Scientist: The target is an aldolase from the Rhizobium/Agrobacterium group, with this sequence: MYALRERGRALEDKFAYDQSFQFRAEARRNKLMGLWAASLLGVADADGYVQDLVSFTLDDKTLHDIATKLRHDFDAAGIAVTDEQLQAKMHDLLIEVVKEMQTA

The starting binder is this antibody Fv: VH: QVQLVQSGAEVKKPGASVKVSCKASGYLLPNDFINWMRQAPGQGLEWMGWIDPSIGLTTYADKFQGRVTFTLDTSISTAYMELSRLRSDDTAVYYCARAHLSEKNPYSLIKIWGQGTLVTVSS VL: DVVMTQSPLSLPVTLGQPASISCRSSQSLVPRYGKQNLHWYLQKPGQSPQLLIYLVSNRASGVPDRFSGSGSGTDFTLKISRVEAEDVGVYYCMQLLYSPYTFGQGTKLEIK

Folding the sequences together gives this model.
């Protein structure tokens, strides 16, 4: 399910119209999710963390598999995050990525 | 540019709590972090932690864990820092600061600072 | 915690002369990937800190080119090629690689 359906007609229209745009937006969102998580986890190697996260999703899993990895890492660090909170974060970051891409 | 305006100076007794506010002039974005630092009189800066404005996740420096709480009121774009069980060595200027995470700024660089709030803890 | 140690702590300087501030970390700031998260802030008298140099050597917007940063690993240096009156204040290095994030003790630059 695309997270943008809850946010606005204009953004949903852009997604439906351009499948290449959707792929690029989701890839950029996933990178920001990794950097955001690395900041909260205090990971010394943020770029390495992001690369590992991307490699995890390339193991024949969907793009939404990053949520599973992130929840595991937050749990291991003692940072409580619900699935609903994580999905909300992914949705909010996708909106910001799409806004940035449309103004570039 | 987002500006951060903090609440006024406070005087507290040991054992009390203090809550400092930090209001953003614009909308707090999902890819922001609000940091809190402090600076004792005549001394250096100390990082206390940060909060994610979108879902309220926090990281606290171990020194403050259990005494500090960061919260948000997104409806008025305001972050709060509450420090409990105050001691005289908690006397400091407390700063909030914004880091904005993007592909252009991937390292959560702390760039915009509030004006500071003096908290005095006197016995 | 990573301890950041600045030298000198007090730096009186004559207008127009160069100044140099050292910052040493208790452990290497070289990550497996990416850049060294070492930054410099200037706190002018009565003001909040302001970002001066980020990622070792990049000047923040509006910072004059007389300011430069260098270093790697555990040893970092901020240089001012020609000190001006507006440069007075306390300079802090900061590492943003290992939580908790830590500042140096500060170097107070004064005109003598």
């Amino acid at each position: 399910m695309y997270a943008l359906r809850e946010r606005g007609r204009a953004l949903e229209d852009k997604f439906a119209y351009d499948q290449s745009f959707q792929f690029r937006a989701e890839a950029r969102r996933n990178k920001l999710m990794g950097l955001w998580a690395a900041s909260l986890l205090g990971v010394a190697d943020a770029d390495g963390y992001v690369q590992d996260l991307v490699s995890f999703t390339l193991d024949d899993k969907t793009l939404h598999d990053i949520a599973t990895k992130l929840r595991h890492d937050f749990d291991a660090a003692g940072i409580a995050v619900t699935d609903e909170q994580l999905q909300a974060k992914m949705h909010d970051l996708l909106i910001e990525v799409v806004k940035e891409m449309q103004t570039a | 540019q987002v500006q951060l305006v903090q609440s006024g100076a406070e005087v507290k007794k040991p054992g009390a709590s203090v809550k400092v506010s930090c209001k953003a002039s614009g909308y707090l974005l999902p890819n922001d972090f609000i940091n809190w630092m402090r600076q004792a009189p005549g001394q250096g800066l100390e990082w206390m932690g940060w909060i994610d404005p979108s879902i309220g996740l926090t990281t606290y420096a171990d020194k403050f864990q259990g005494r500090v709480t960061f919260t948000l009121d997104t409806s008025i774009s305001t972050a709060y820092m509450e420090l409990s069980r105050l001691r005289s060595d908690d006397t400091a200027v407390y700063y909030c600061a914004r880091a904005h995470l993007s592909e252009k700024n991937p390292y959560s660089l702390i760039k915009i600072w509030g004006q500071g709030t003096l908290v005095t803890v006197s016995s | 915690d990573v301890v950041m140690t600045q030298s000198p702590l007090s730096l009186p300087v004559t207008l127009g002369q160069p100044a140099s501030i050292s910052c040493r970390s208790s452990q290497s700031l070289v990550p497996r990937y990416g850049k060294q998260n070492l930054h410099w802030y200037l706190q002018k008298p009565g003001q909040s800190p302001q970002l001066l140099i980020y990622l070792v050597s990049n000047r923040a917007s509006g910072v004059p080119d007389r300011f430069s940063g260098s270093g790697s690993g555990t040893d970092f240096t901020l240089k001012i090629s020609r000190v001006e009156a507006e440069d007075v204040g306390v300079y802090y290095c900061m590492q943003l690689l290992y939580s908790p994030y830590t500042f140096g003790q500060g170097t107070k630059l004064e005109i003598k």

Where do they meet?

Colleague: On a mostly helical surface. The heavy chain covers target Trp36, Ser39, Leu40 and Lys89, while the light chain reaches the target loop around Ala44 and the nearby aspartates. Numbering is sequential along each chain and follows no antibody scheme. All structures and outcomes here are computed predictions, so experiments might show something different.

Scientist: Heavy Ile55, in CDR-H2, rests against target Trp36, Gln85 and Lys89. Is the I55D version a better binder than the start?

Colleague: No, it is predicted to be far poorer, and it has no reliable pose. Aspartate probably removes hydrophobic packing and puts a charge where shedding water is costly, even with a lysine nearby.

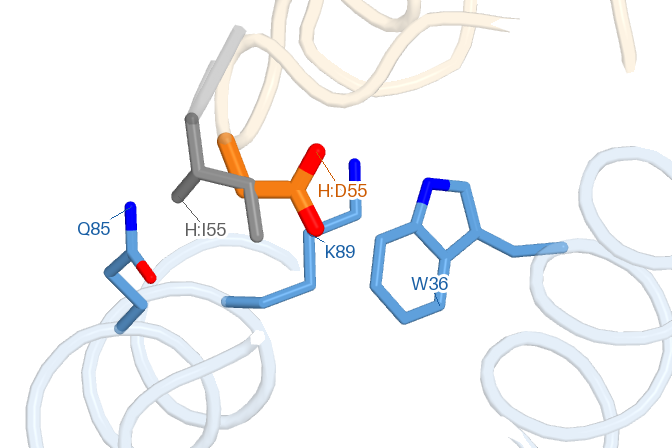
Heavy I55D laid onto the earlier pose, with the old side chain gray, the new one orange and target Trp36, Gln85 and Lys89 blue. Only one of the repeated predictions is pictured each time, with dashes for its possible hydrogen bonds; the text counts only contacts that most of the models share.

Scientist: In the same loop, heavy Leu57 touches target Trp36, Leu40 and Val81. Does L57R retain less affinity?

Colleague: Yes, far less in the predictions. Its placement is uncertain, but a long, charged side chain seems ill suited to this hydrophobic patch.

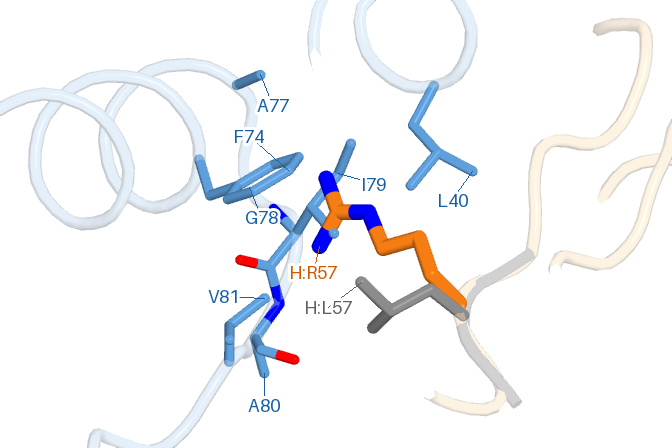
Heavy L57R laid onto the earlier pose, near target Leu40, Phe74, Ile79 and Val81.

Scientist: Heavy Leu29, in CDR-H1, only grazes target Glu96. Does binding go down after L29G?

Colleague: No, predicted binding stays about level. Glycine makes no lasting contact, while heavy Tyr27 gains a hydrogen bond to target Glu96. The leucine may contribute little, or the new bond may offset its loss. The start remains the working design.

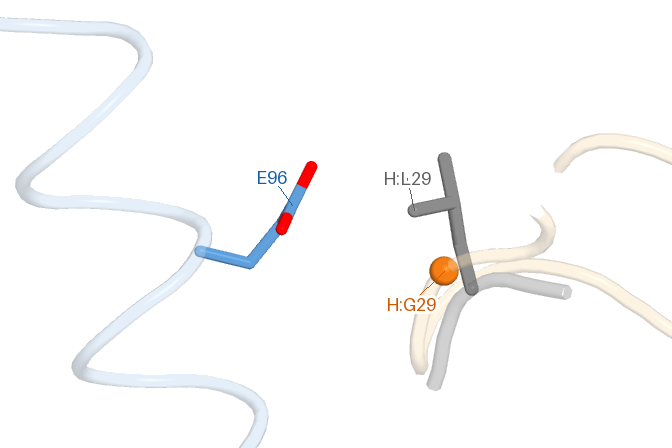
Heavy L29G beside target Glu96.

Scientist: Heavy Ser54, in CDR-H2, hydrogen-bonds to target Lys89. Can S54W be regarded as beneficial?

Colleague: No, it is predicted to be detrimental. No clear binding arrangement emerges, though tryptophan plausibly crowds a spot suited to a small hydroxyl.

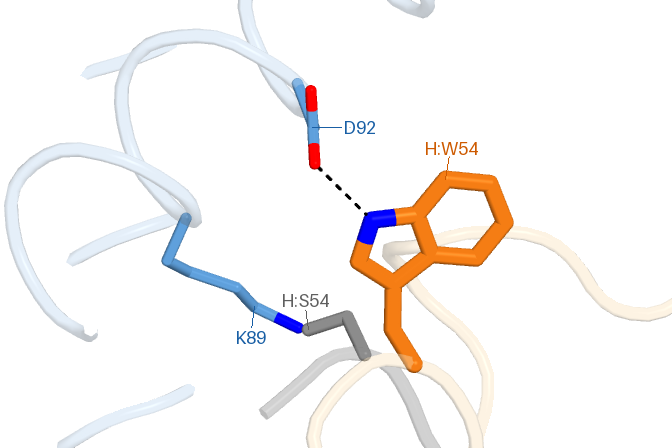
Heavy S54W with target Lys89 and Asp92.

Scientist: Heavy Thr59, also in CDR-H2, hydrogen-bonds to the backbone of target Leu40. Tell me whether T59E affects binding.

Colleague: It seems to: modelled binding weakens sharply, and the pose is unresolved. Glutamate is longer, charged and lacks threonine's hydroxyl donor, so it probably cannot keep that bond.

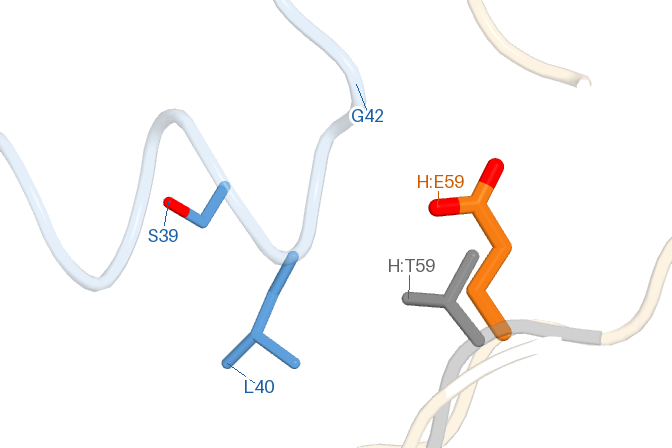
Heavy T59E laid onto the earlier pose, near target Ser39, Leu40 and Gly42.

Scientist: Light Tyr33, in CDR-L1, lies against target Asp47, Gly48 and Gln51, and light Tyr98, in CDR-L3, against target Ala44. Does Y33I+Y98D favor binding or disfavor it?

Colleague: It strongly disfavors it in the predictions, leaving no dependable structure. Losing both aromatic surfaces may undermine the light chain's packing, but neither mutation can be blamed individually.

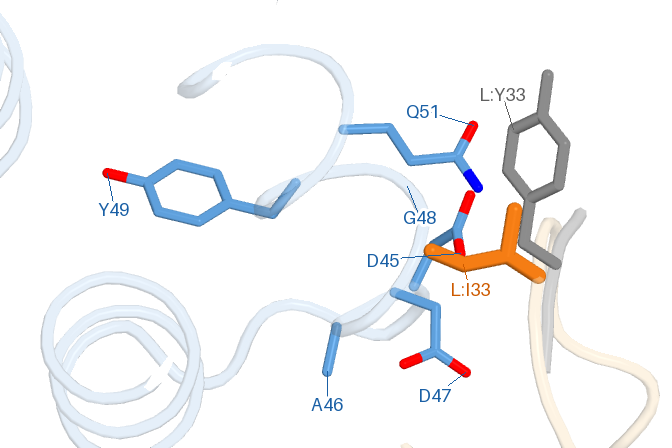
Light Y33I laid onto the earlier pose, near target Asp47, Gly48 and Gln51.

Scientist: Light Leu97, in CDR-L3, also touches target Ala44. Is the L97T version a better binder than the working design?

Colleague: No, they are predicted to be on par. Threonine keeps that contact, which apparently does not need leucine's bulk. The mutation is not carried forward.

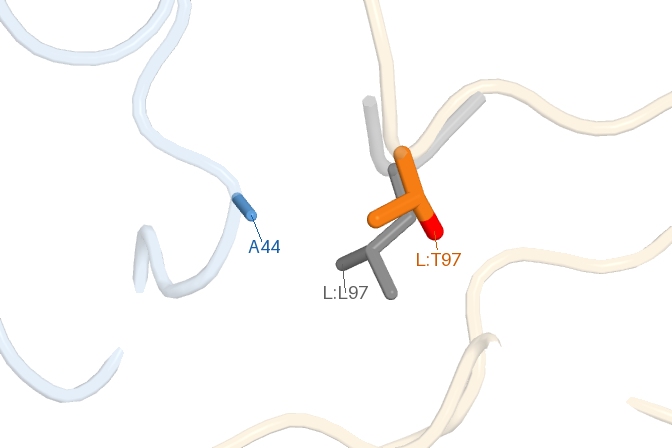
Light L97T beside target Ala44.

Scientist: Heavy Phe33, in CDR-H1, sits against target Trp36, Ser39 and Leu40. Does F33Y retain less affinity?

Colleague: Yes, its expected affinity is much lower, and its contacts cannot be trusted. Tyrosine adds only a hydroxyl, which suggests a snug site with little room for a polar tip.

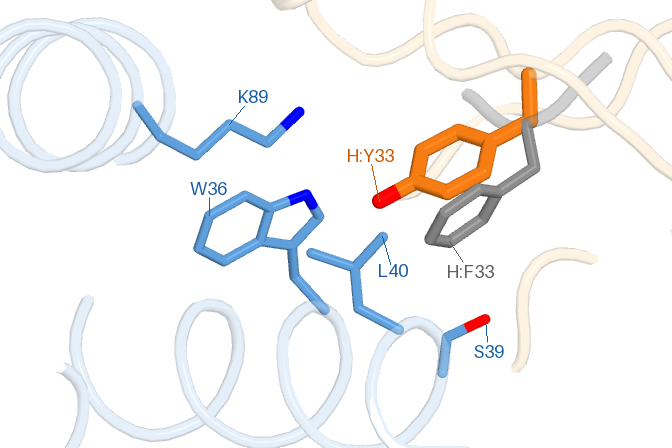
Heavy F33Y with target Trp36, Ser39, Leu40 and Lys89.

Scientist: Heavy Asp52, in CDR-H2, touches and hydrogen-bonds to target Trp36 and forms a salt bridge with target Lys89. Heavy Thr59 has its bond to the target backbone. Does binding go down after D52L+T59E?

Colleague: Yes, predicted binding falls, with no settled pose. Leucine cannot make aspartate's polar contacts, but its own effect is not isolated. The drop is milder than for heavy T59E alone, which the contacts do not explain.

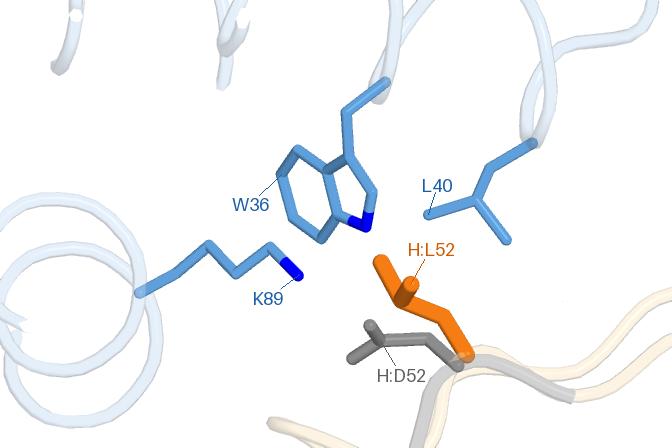
Heavy D52L laid onto the earlier pose, near target Trp36, Leu40 and Lys89.

Scientist: Heavy D52R replaces that same partner of target Trp36 and Lys89. Can it be considered beneficial?

Colleague: No, it is computed to be highly detrimental. The geometry is uncertain, but reversing the charge probably turns attraction to the lysine into repulsion, and adds bulk too.

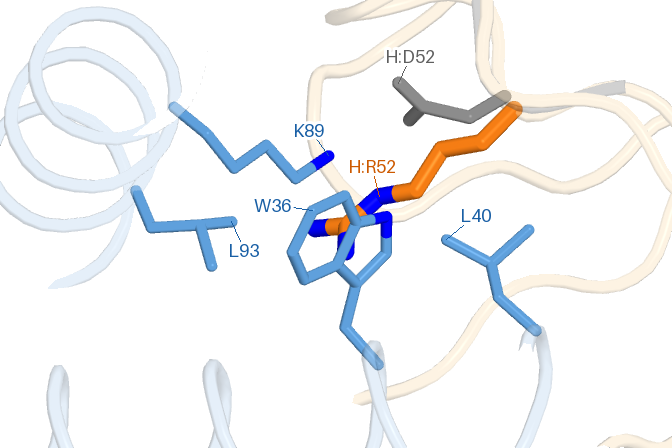
Heavy D52R laid onto the earlier pose, near target Trp36, Leu40, Lys89 and Leu93.

Scientist: Light Arg32, in CDR-L1, forms salt bridges with target Asp45 and Asp52. Tell me whether R32Y affects binding.

Colleague: It appears to: predicted binding weakens greatly, and the antibody cannot be placed reliably. Neutral tyrosine presumably forfeits the attraction to this acidic patch.

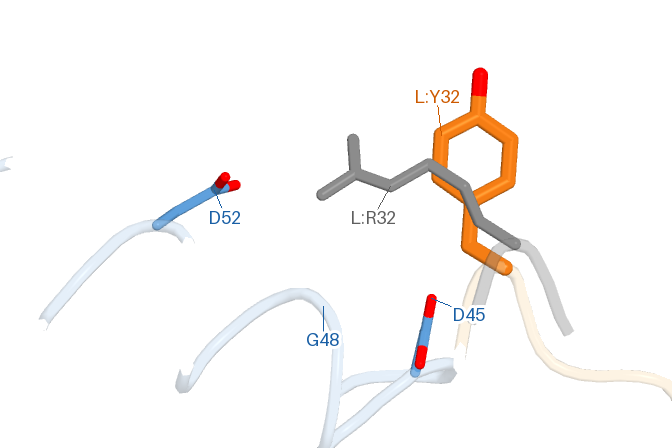
Light R32Y with target Asp45, Gly48 and Asp52.

Scientist: Heavy Leu101, in CDR-H3, contacts target Leu35 and Trp36. Does L101Y favor binding or disfavor it?

Colleague: It favors it, by a large predicted margin. Tyrosine keeps both contacts and also reaches target Leu32, so its ring probably covers this hydrophobic helix face more fully. Heavy L101Y enters the working design.

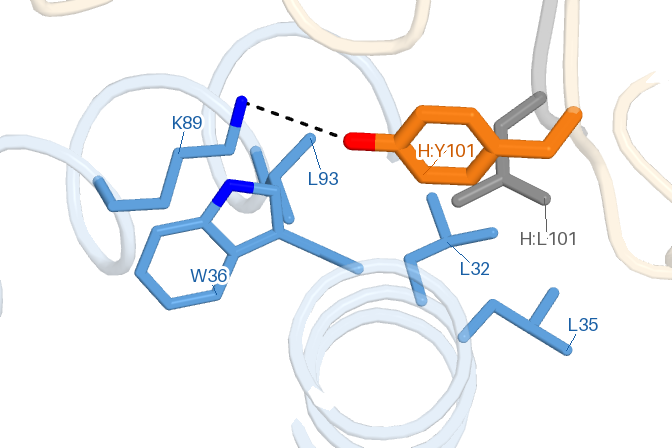
Heavy L101Y with target Leu32, Leu35, Trp36 and Lys89.

Scientist: In CDR-L1, light Pro31 rests on target Asp45, while light Gln36 has no consistent contact. Is the P31D+Q36N version a better binder than the working design?

Colleague: Yes, it is predicted to be better, and both mutations are kept. Light Asp31 meets target Val43 and Ala44 and hydrogen-bonds to the backbone of Ala44 and Asp45, while light Asn36 just brushes that alanine. Heavy Pro106, heavy Tyr107 and light Tyr33 gain contacts along this stretch, though heavy Ile55 leaves target Trp36 and light Arg32 loses target Asp45. A carboxylate accepting bonds from exposed backbone amides could anchor the loop, but the credit belongs to the pair.

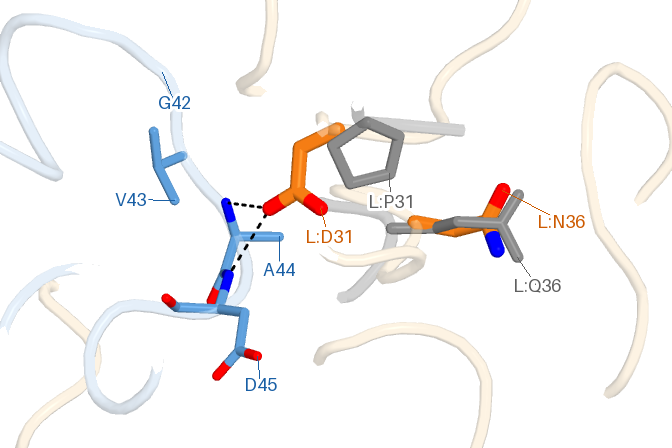
Light P31D+Q36N near target Gly42, Val43, Ala44 and Asp45, with the old binder laid onto the new pose.

Scientist: Light Tyr33 now contacts target Val43, Asp45, Gly48, Tyr49 and Asp52, hydrogen-bonding to that last aspartate. Does Y33Q retain less affinity?

Colleague: Yes, it is expected to retain less. Glutamine touches only target Asp47. Other contacts shift too, and heavy Tyr101 loses a hydrogen bond it makes to target Lys89 in the working design. A flexible amide probably cannot replace the broad ring.

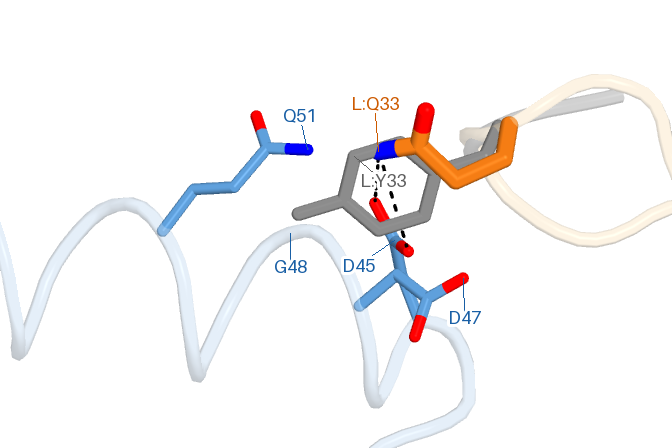
Light Y33Q near target Asp45, Asp47, Gly48 and Gln51, with the old binder laid onto the new pose.

Scientist: Heavy Asn31, in CDR-H1, skims target Leu93 and Glu96, and light Tyr33 has those same broad contacts. Does binding go down after heavy N31R + light Y33K?

Colleague: Yes, computed binding drops steeply. Heavy Arg31 touches target Leu32 and forms salt bridges with target Glu96 and Glu100, but sits near the like charge of target Arg28. Light Lys33 touches only target Asp47. Lost aromatic packing, repulsion or both may outweigh the new bridges.

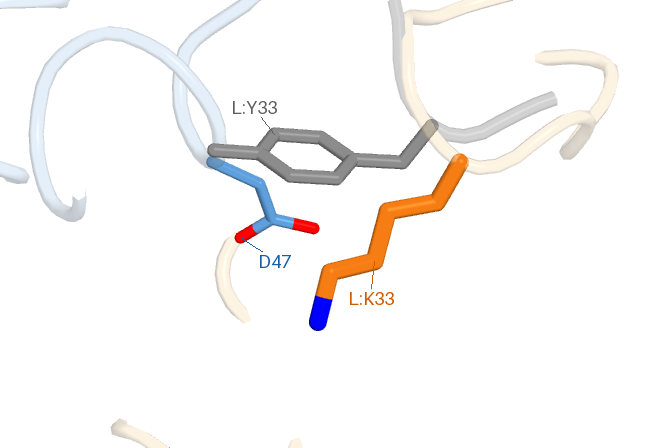
Light Y33K near target Asp47, with the old binder laid onto the new pose.

Scientist: Heavy Asp52 still bonds to target Trp36 and Lys89. Can D52S be regarded as beneficial?

Colleague: No, it is predicted to be very detrimental, with no convincing pose. Since even a small polar replacement fares badly, the carboxylate itself seems to matter.

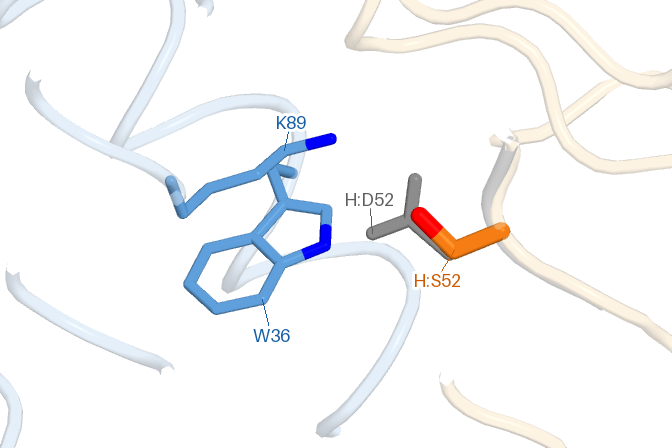
Heavy D52S laid onto the earlier pose, near target Trp36 and Lys89.

Scientist: Light Leu97 now lies against target Gly42. Tell me whether L97S affects binding.

Colleague: It seems to: predicted binding improves, and the mutation is kept. Serine only grazes target Leu41 and Gly42, and light Asp31 loses its packing against target Ala44, so the contacts do not explain the gain. A smaller side chain may fit more easily beside the loop, although threonine is neutral in the starting design.

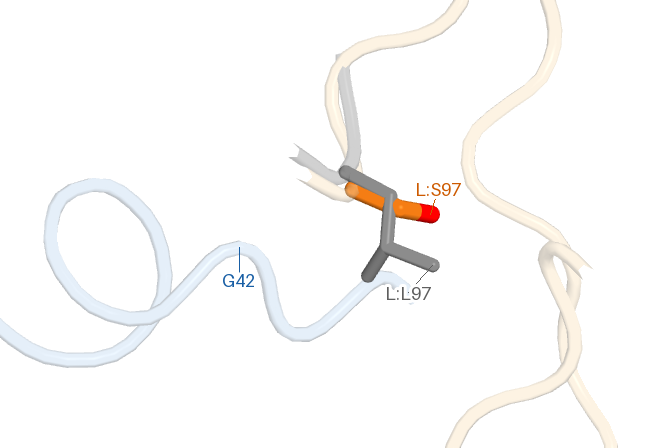
Light L97S beside target Gly42.

Scientist: Which design is best overall?

Colleague: The one with heavy L101Y and light P31D+Q36N+L97S. It is predicted to bind far better than the start, and its interface is modelled with confidence. Its sequence is: VH: QVQLVQSGAEVKKPGASVKVSCKASGYLLPNDFINWMRQAPGQGLEWMGWIDPSIGLTTYADKFQGRVTFTLDTSISTAYMELSRLRSDDTAVYYCARAHYSEKNPYSLIKIWGQGTLVTVSS VL: DVVMTQSPLSLPVTLGQPASISCRSSQSLVDRYGKNNLHWYLQKPGQSPQLLIYLVSNRASGVPDRFSGSGSGTDFTLKISRVEAEDVGVYYCMQLSYSPYTFGQGTKLEIK

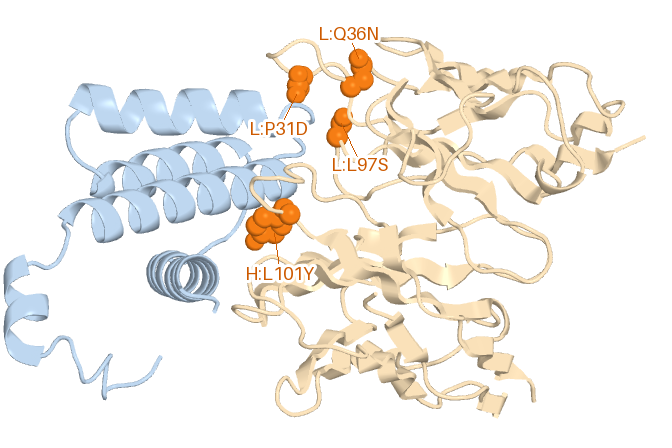
The final complex, with the target pale blue, the binder pale orange and the side chains that differ from the start as orange spheres.

Scientist: So what does this target want from a binder?

Colleague: Around target Trp36 and Lys89, the predictions favor hydrophobic packing with well-placed polar groups. On the heavy chain, that means Phe33 without an added hydroxyl, a broad ring at Tyr101, a carboxylate at Asp52, a small polar Ser54 and a nonpolar Ile55. Heavy Leu57 and Thr59 are preferred to the charged replacements tried, though neither is among the final design's main contacts.

Along the target loop and its acidic neighbors, they favor a positive light Arg32, an aromatic light Tyr33 and the light Asp31 and Asn36 pair, whose aspartate bonds to the target backbone. With those in place, a small serine suits light position 97.

They disfavor putting charge into the hydrophobic patch, adding bulk at heavy position 54, giving up the charges of heavy Asp52 or light Arg32, and removing the ring of light Tyr33.